# Shaping a minibinder for a tetratricopeptide repeat protein

The target is a tetratricopeptide repeat protein from Actinomycetes, or possibly one domain of it. The site is a largely helical surface where exposed Trp107, Leu116, Ile119, Val123 and Tyr126 lie among polar and charged residues.

Target sequence: PDLASSLNNLSGDLWGLGRREDALTAIEEAVTAYRQLAAARPDAFLPGLATSLNNLSIQLGELGRREDALTAIEEAVTVRRELAAARPDAFLPDLATSLNNLSGDLWGLGRREDALTAIEEAVTAYRQLAA

The starting binder has 93 residues: MRPFRFGFKLFDGDDDGDDDGRSRGRIRFLYPQLMRNLFEKAEDSVENPDDRERLLRLLELTLEDFAERFGDDNPEVREVIEYAQEMIEEFAQ

Backbone model:
């Protein structure tokens, strides 16, 4: 459990140092570990899985692997929608973040209507927080 | 196409907190990121007026919500609001 969180943090540090392939390896390991943990205890580890998937998507996009980035962020959004439906105050900010990232990946792939849909959902999440 | 970066932070180590470190202060950071995203996509949509109009309306709505909720919090928030208003006015031309 601590390994998955440590790998996620290590990946961010490595990314900041410009060690992009090492950062990618670390975040991929974090996702793998969180999948196993979430399979056993979803309530405890789905938030960590979604965070790692969101971060993986950002790194893949920066490396030009936009389709792989899209796959990762779609999963992050799916998980975060469920978390936010159950606990909006806790997870709507996370959902909105992932929806912004999803829109960027869709926009970059030329899927403008899908990207606009994602952006509109993000705005809706932000408005729920403001209410 | 680059990831949206200005004013944007990778959500980073919550090394002290739970995953529940979500707060009003964090929400304050999220609005500028959304507004920047909306503006950049509107900027990219010069040749598609319907998309541009949709994005600008979402930006105006988002700015209204941000100003209403956080407008009196501090000078940094007011600067973000003023900058966004200038961007929208310039773009509406």
């Amino acid at each position: 459990p601590d390994l998955a969180s440590s790998l996620n943090n290590l990946s961010g540090d490595l990314w900041g140092l410009g060690r992009r392939e090492d950062a990618l390896t670390a975040i991929e390991e974090a996702v793998t570990a969180y999948r196993q943990l979430a399979a056993a205890r979803p309530d405890a580890f789905l938030p960590g899985l979604a965070t790692s998937l969101n971060n993986l998507s950002i790194q893949l996009g920066e490396l030009g692997r936009r389709e792989d980035a899209l796959t990762a962020i779609e999963e992050a959004v799916t998980v975060r929608r469920e978390l936010a439906a159950a606990r909006p105050d806790a997870f709507l900010p996370d959902l909105a973040t992932s929806l912004n990232n999803l829109s960027g990946d869709l926009w970059g792939l030329g899927r403008r209507e899908d990207a606009l849909t994602a952006i509109e959902e993000a705005v809706t999440a932000y408005r729920q927080l403001a209410a | 196409m680059r990831p949206f970066r200005f004013g944007f932070k990778l959500f980073d180590g919550d090394d002290d907190g739970d995953d529940d470190g979500r707060s009003r202060g964090r929400i304050r950071f999220l609005y500028p990121q959304l507004m920047r995203n909306l503006f950049e996509k509107a900027e990219d949509s010069v040749e598609n007026p319907d998309d541009r109009e949709r994005l600008l309306r979402l930006l105006e709505l988002t700015l209204e919500d941000f100003a209403e909720r956080f407008g009196d919090d501090n000078p940094e928030v007011r600067e973000v609001i003023e900058y966004a208003q200038e961007m929208i006015e310039e773009f509406a031309q």

Its first two helices rest against the site. All structures and outcomes here are model predictions, untested by experiment. Each variant mutates the incumbent, the best binder so far, and is compared with it.

## The helices around the target's Trp107 and Ile119

The first variant combines R5E, L34R and R54E. Binder Arg5 has no steady contact, Leu34 packs on the target's Val123 and Tyr126, and Arg54 pairs with target Glu113 and Glu120. It ranks far worse, with no reliable pose. Burying a charge and facing acid with acid could both be costly.

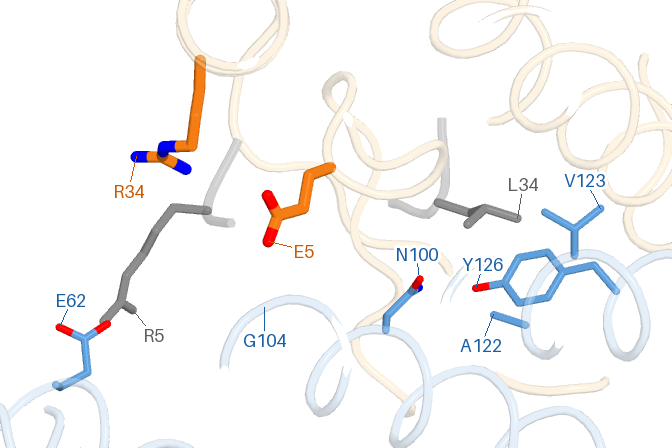
L34R and R5E overlaid on the earlier pose, with target Glu62, Val123 and Tyr126; old side chains are gray, new ones orange and target residues blue. Dashes in these pictures mark polar contacts in a single prediction; the discussion ignores those that don't recur across predictions.

Next come M1W, R22F, K41T and R54N. Binder Met1 and Arg22 lie free of the target, Lys41 rests on its Trp107 and Ile119, and Arg54 holds the two glutamates. Predicted binding falls sharply, and the placement is uncertain. Threonine may be too short, and asparagine cannot form salt bridges.

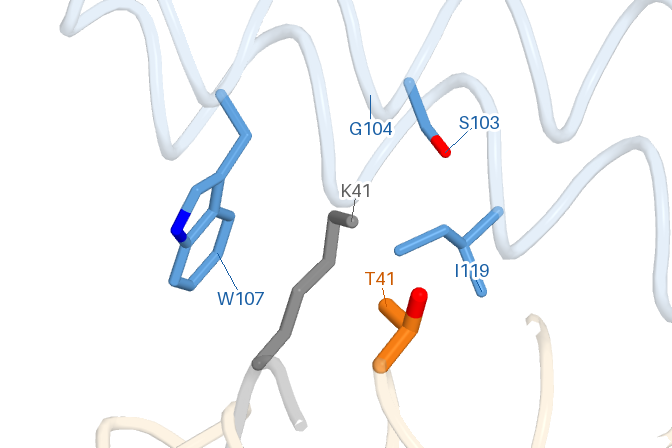
K41T beside target Trp107 and Ile119.

F11Y, D44E and L55Q alter the binder's uninvolved Phe11, Asp44 on target Trp107, and Leu55 on target Leu116. This variant also ranks far worse and finds no dependable pose. Making a hydrophobic contact polar at 55 is one possible cause.

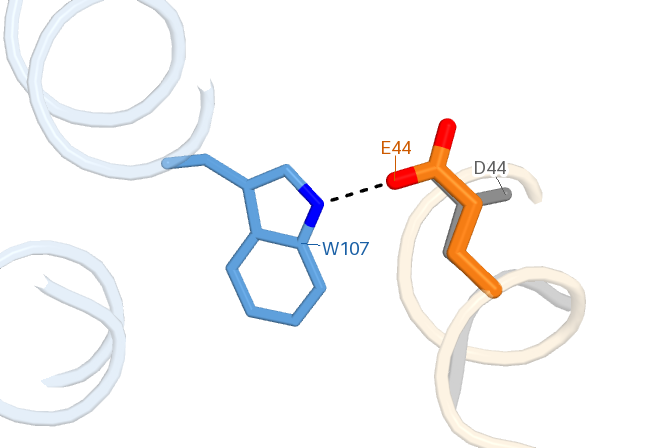
D44E beside target Trp107.

D12E, K41M and D44E change the contact-free loop residue Asp12 and the binder's two Trp107 partners. The variant ranks better and becomes the incumbent. The pose shifts: Met41 packs on target Trp107, Ala115 and Ile119, while Glu44 keeps the hydrogen bond to Trp107. Binder Glu12 gains a salt bridge to target Arg80 and backbone hydrogen bonds with Asn8 and Asn55, and loop neighbours Phe11 and Asp14 also land. A second anchor and a better hydrophobic fit probably share the credit.

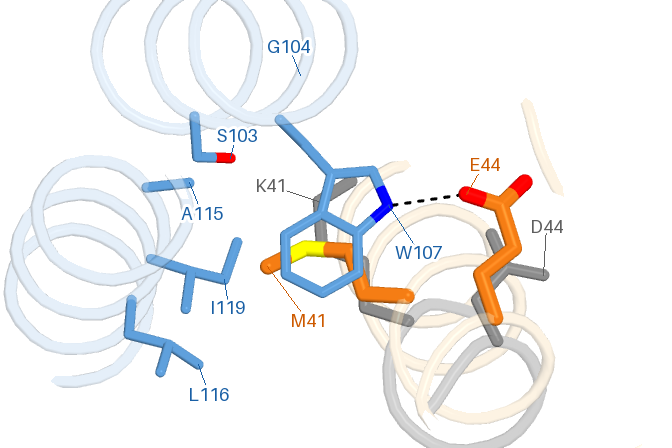
K41M and D44E among target Trp107, Ala115, Leu116 and Ile119.

## The binder's loop and the neighbouring helix contacts

L10F, E12D and L30Q replace Leu10 on target Thr97, Glu12 on Arg80, and Leu30 on Pro93, Thr97 and Tyr126. The ranking barely moves, so the incumbent stays. In a shifted pose, binder Asp12 loses its contacts, but Phe10 finds target Asn9 and Gly12, and Gln30 hydrogen-bonds to Thr97 and Tyr126. Gains may offset losses.

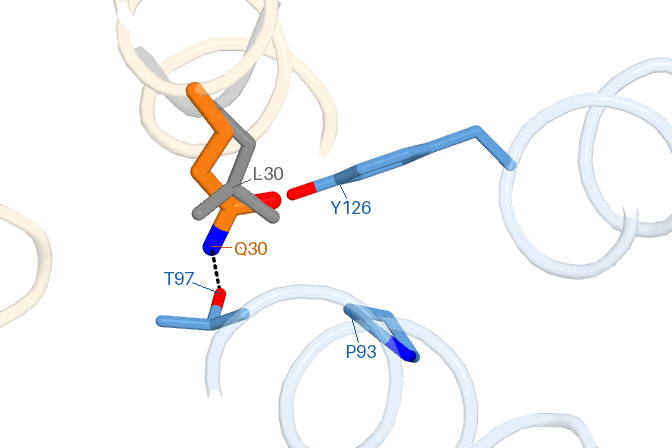
L30Q with target Pro93, Thr97 and Tyr126.

D14N, L30P and R54E affect Asp14 on target Thr51, Leu30 beside Tyr126, and Arg54 on Glu120. Together they are predicted to diminish binding. Binder Asn14 gains contacts, but Pro30 only grazes target Tyr126 and may strain its own helix, while Glu54 faces a like charge.

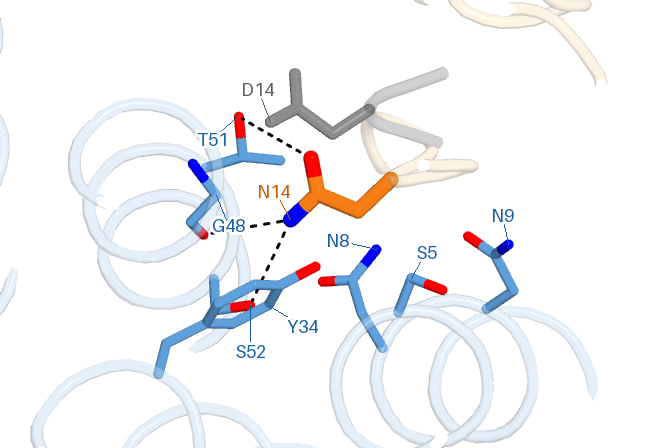
D14N near target Ser5, Asn8, Asn9 and Thr51.

L10N, F11T, M41N and E44W reach both ends of the interface: Leu10 on target Thr97, Phe11 on Asn8, Ser11, Gly12 and Asn55, and Met41 and Glu44 on Trp107. The result ranks far worse, without a trustworthy pose. Swapping three hydrophobic side chains for small polar ones likely removes too much packing.

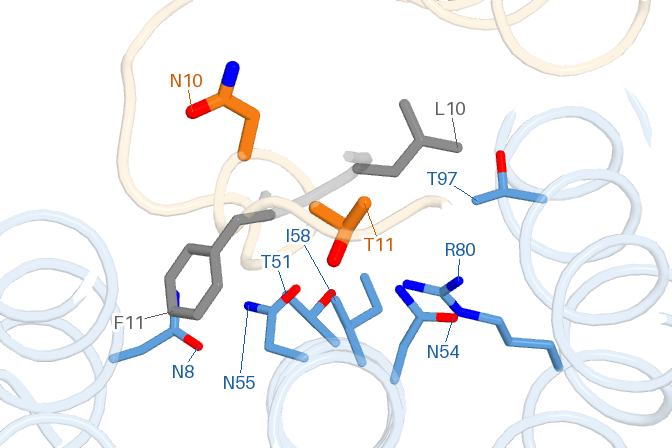
F11T and L10N overlaid on the earlier pose, near target Asn8, Asn55 and Thr97.

L10S, F11H, M41R and R78Q revisit those three hydrophobic contacts and add binder Arg78, which has no steady partner. This set ranks worse. Binder His11 adds hydrogen bonds, but Ser10 loses contact, and Arg41 trades target Ala115 and Ile119 for Ser103. The polar gains seem not to repay the lost packing.

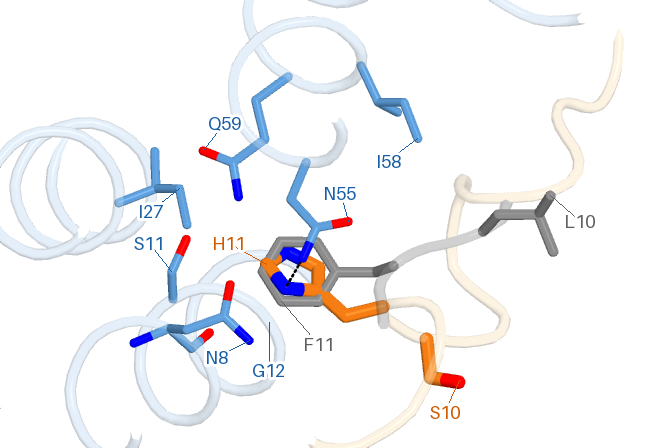
F11H and L10S, with target Asn8, Ser11, Asn55 and Gln59.

In K9R, M41Q and L55P, the outgoing Lys9 brushes target Ile58, Met41 covers Trp107, Ala115 and Ile119, and Leu55 meets Leu116. Binding is predicted to diminish. Binder Arg9 finds no partner and Gln41 gives up target Ala115 and Ile119. Pro55 still touches target Leu116 but may distort the second helix.

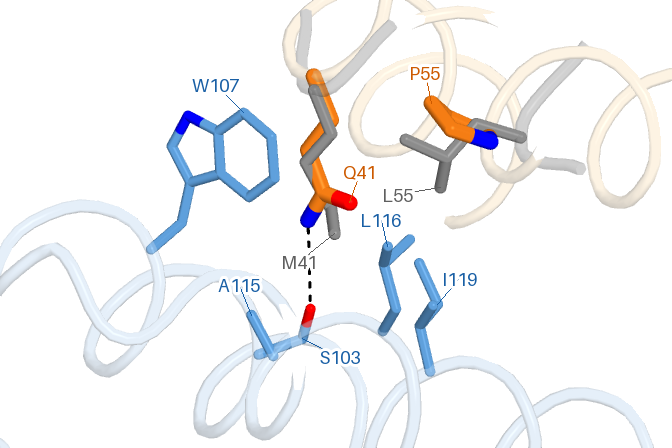
M41Q and L55P beside target Trp107, Leu116 and Ile119.

## The second helix and the target's Leu116 to Ala130

D51W, L55R, L58K and R69W replace Asp51 on target Arg112 and Leu116, Leu55 on Leu116, Leu58 on Val123, and Arg69 on Leu129 and Ala130. The variant ranks far worse. The pose moves, binder Trp51 has no steady contact, and Arg55 and Lys58 pair with target Glu113 and Glu120. Salt bridges appear to be poor substitutes for the leucines' packing.

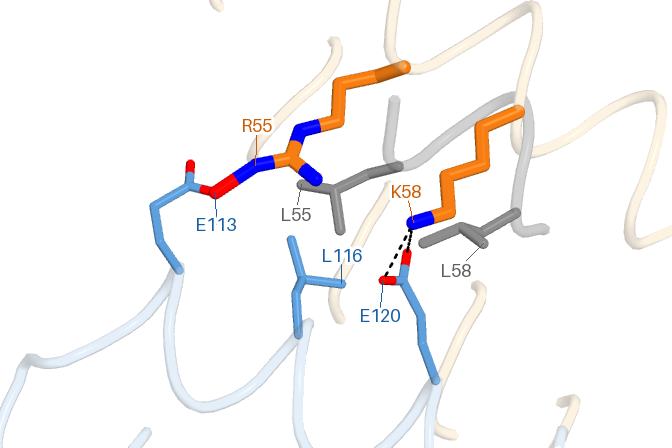
L55R and L58K with target Glu113, Leu116 and Glu120, the old binder overlaid on the new pose.

D14S, E44D and L61N change Asp14 on target Thr51, Glu44 on Trp107, and Leu61, which skims Arg127. Predicted binding is essentially unchanged, and the incumbent stands. Binder Ser14 switches to target Ser5 and Asn8, while the other two behave as before, which may explain the tie.

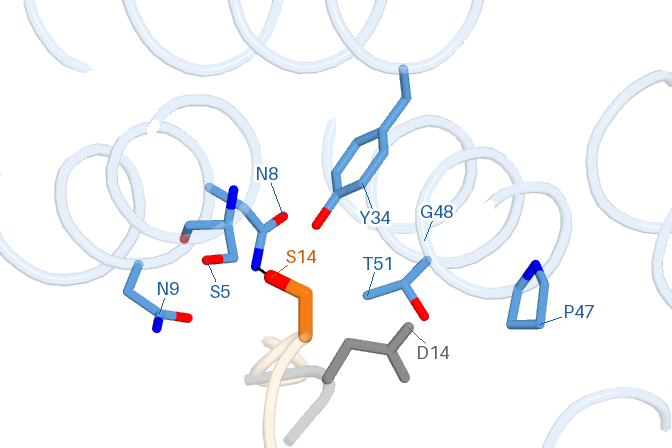
D14S near target Ser5, Asn8 and Thr51.

L10F, I27F, L34I and L38I involve Leu10 on target Thr97, Ile27 barely reaching Leu129, Leu34 on Ile119, Val123 and Tyr126, and Leu38 on Ile119. The variant ranks level and is set aside. Binder Phe27 packs on target Pro93, Tyr126 and Leu129, but Ile34 loses Ile119 and Val123, perhaps cancelling the gain.

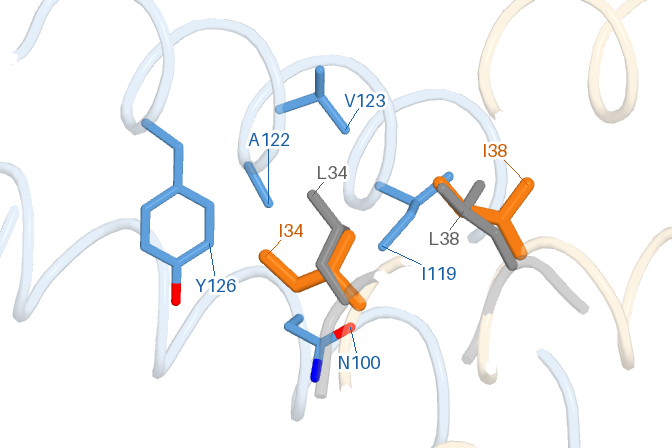
L34I and L38I facing target Asn100, Ile119, Val123 and Tyr126.

## From the target's Asn8 to its Tyr126

F11Y, D20A, L30V and M41F alter Phe11 over target Gly12, the contact-free Asp20, Leu30 on Pro93, Thr97 and Tyr126, and Met41 on the Trp107 patch. Again the ranking holds steady, and nothing is kept. Binder Tyr11 hydrogen-bonds to target Asn8 and Ser11, whereas Val30 retains only Tyr126. Phe41 still covers target Trp107 and Ile119, suggesting another large hydrophobe can serve there.

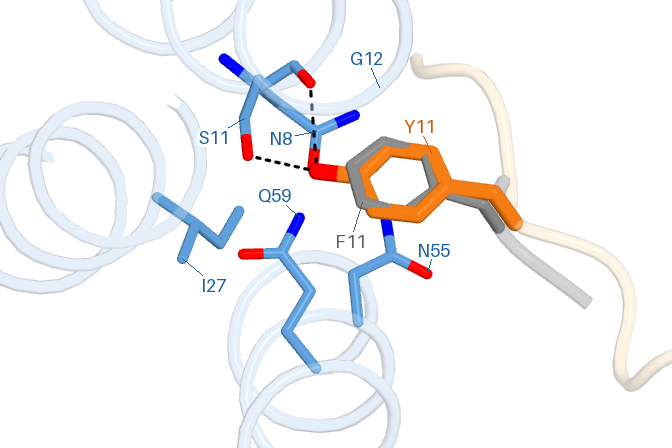
F11Y with target Asn8, Ser11, Gly12 and Asn55.

F11Y returns with E12K, D15N and E44Y. Besides Phe11, these replace Glu12 on target Arg80, the unengaged Asp15, and Glu44 on Trp107. The combination ranks worse. All four new residues make only glancing contact. Reversing the charge opposite target Arg80 plausibly dislodges the loop.

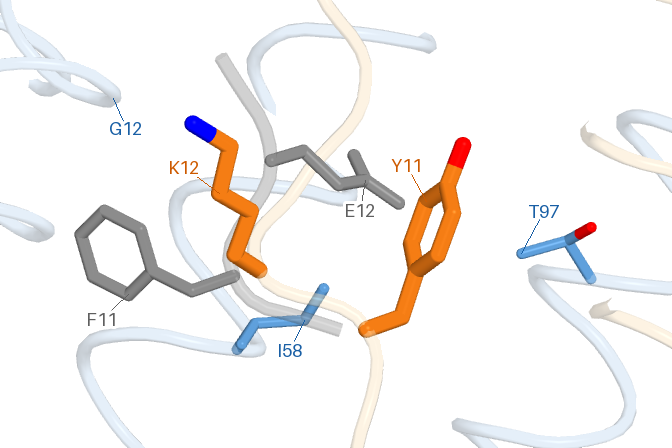
F11Y and E12K with target Gly12, Ile58 and Thr97, the old binder overlaid on the new pose.

Another variant joins F11Y to D14I, L30Q and L61I. Binder Phe11 lies over target Gly12, Asp14 bonds to Thr51 near the like-charged Asp94, Leu30 sits by Thr97, and Leu61 skims Arg127. These mutations are predicted to boost binding, and all enter the incumbent. Ile14 packs on target Ser5, Asn8, Tyr34, Gly48 and Thr51, and Ile61 on Arg127. Tyr11 bonds to target Asn8 and Ser11, and Gln30 to Thr97 and Tyr126. Since F11Y and L30Q each appeared in ties, the isoleucines may matter, though neither is isolated.

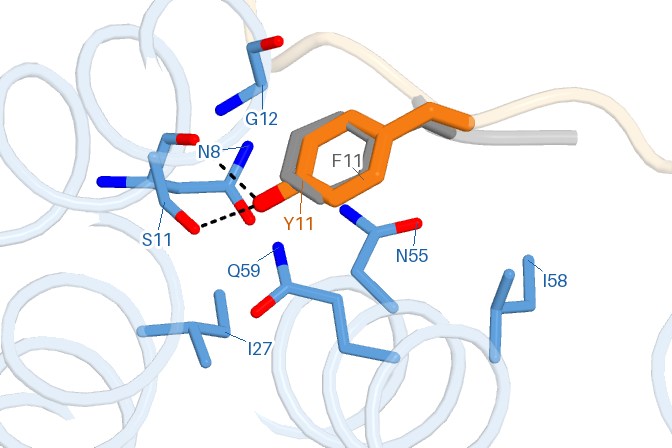
F11Y amid target Asn8, Ser11, Gly12, Asn55 and Gln59.

Y11F, E12D, E44D and V77A trim Tyr11 on target Asn8 and Ser11, Glu12 on Asn54 and Arg80, Glu44 on Trp107, and the noncontacting Val77. The variant ranks worse. Binder Phe11 loses its hydrogen bonds, and Asp12 keeps target Arg80 but misses Asn54. Those losses may be responsible; contacts reveal nothing about the other two mutations.

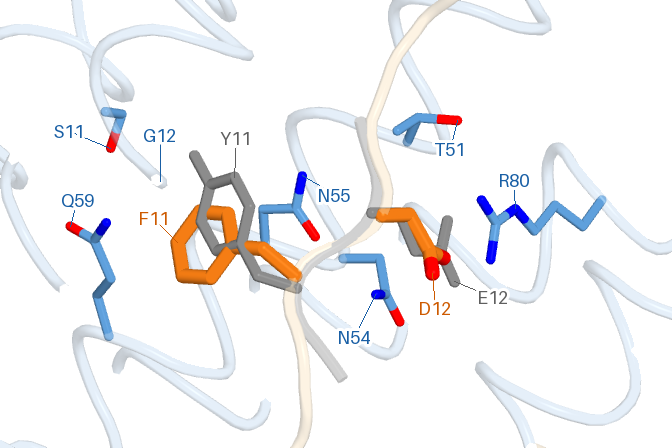
Y11F and E12D near target Ser11, Asn54, Asn55 and Arg80.

K9R, Y31M and D65N replace Lys9 on target Ile58, Tyr31 on Tyr126, and Asp65, which hardly reaches Tyr126 and Ala130. This variant ranks better and takes over. Binder Arg9 now bonds to target Asn101's backbone and pairs with Asp105, Met31 retains Tyr126, and Asn65 bonds to Tyr126's backbone. These added links may explain the gain, although K9R made no contact in its earlier setting.

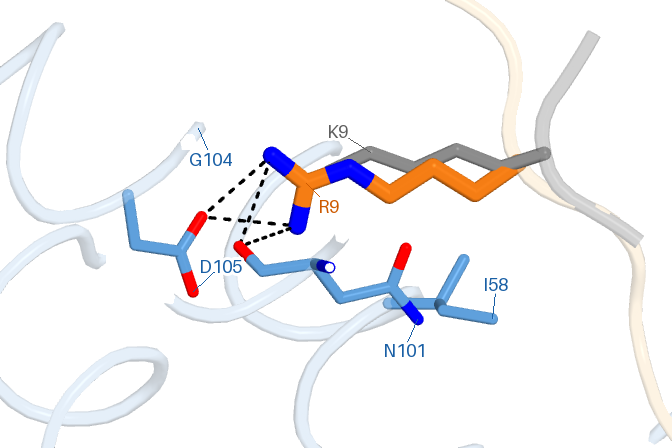
K9R with target Ile58, Asn101 and Asp105.

## The whole interface

That variant is the overall best, ranking far better than the start with a confidently predicted interface. It carries K9R, F11Y, D12E, D14I, L30Q, Y31M, K41M, D44E, L61I and D65N.

Final sequence: MRPFRFGFRLYEGIDDGDDDGRSRGRIRFQMPQLMRNLFEMAEESVENPDDRERLLRLLEITLENFAERFGDDNPEVREVIEYAQEMIEEFAQ

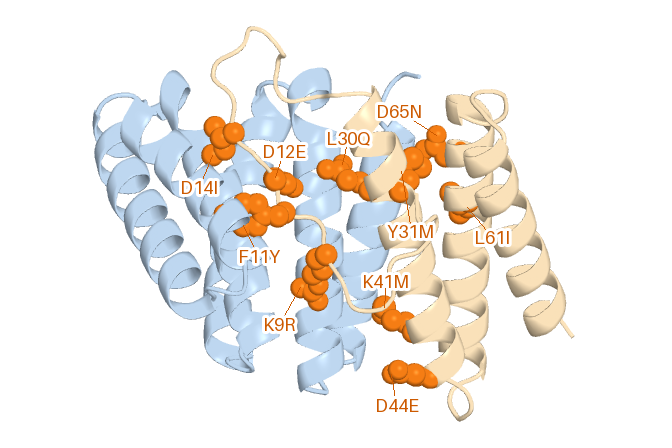
The final complex, with the target pale blue, the binder pale orange and side chains that differ from the start as orange spheres.

Mutations always came in groups, so individual preferences are inferences. The predictions favor a hydrophobic strip of binder Leu34, Leu38, Met41, Leu55 and Leu58 over the target's Trp107, Leu116, Ile119, Val123 and Tyr126. Around it, they favor an acid at binder position 44 for target Trp107, arginine at 54 for Glu120, and hydrogen-bonding amides at 30 and 65.

They also favor an anchored binder loop: arginine at 9 for target Asp105, tyrosine at 11 for Asn8 and Ser11, glutamate at 12 for Arg80, and isoleucine at 14 against Tyr34 and Thr51. They weigh against polar or charged replacements in the hydrophobic strip, prolines in the contacting helices, and charge reversals at 12 or 54.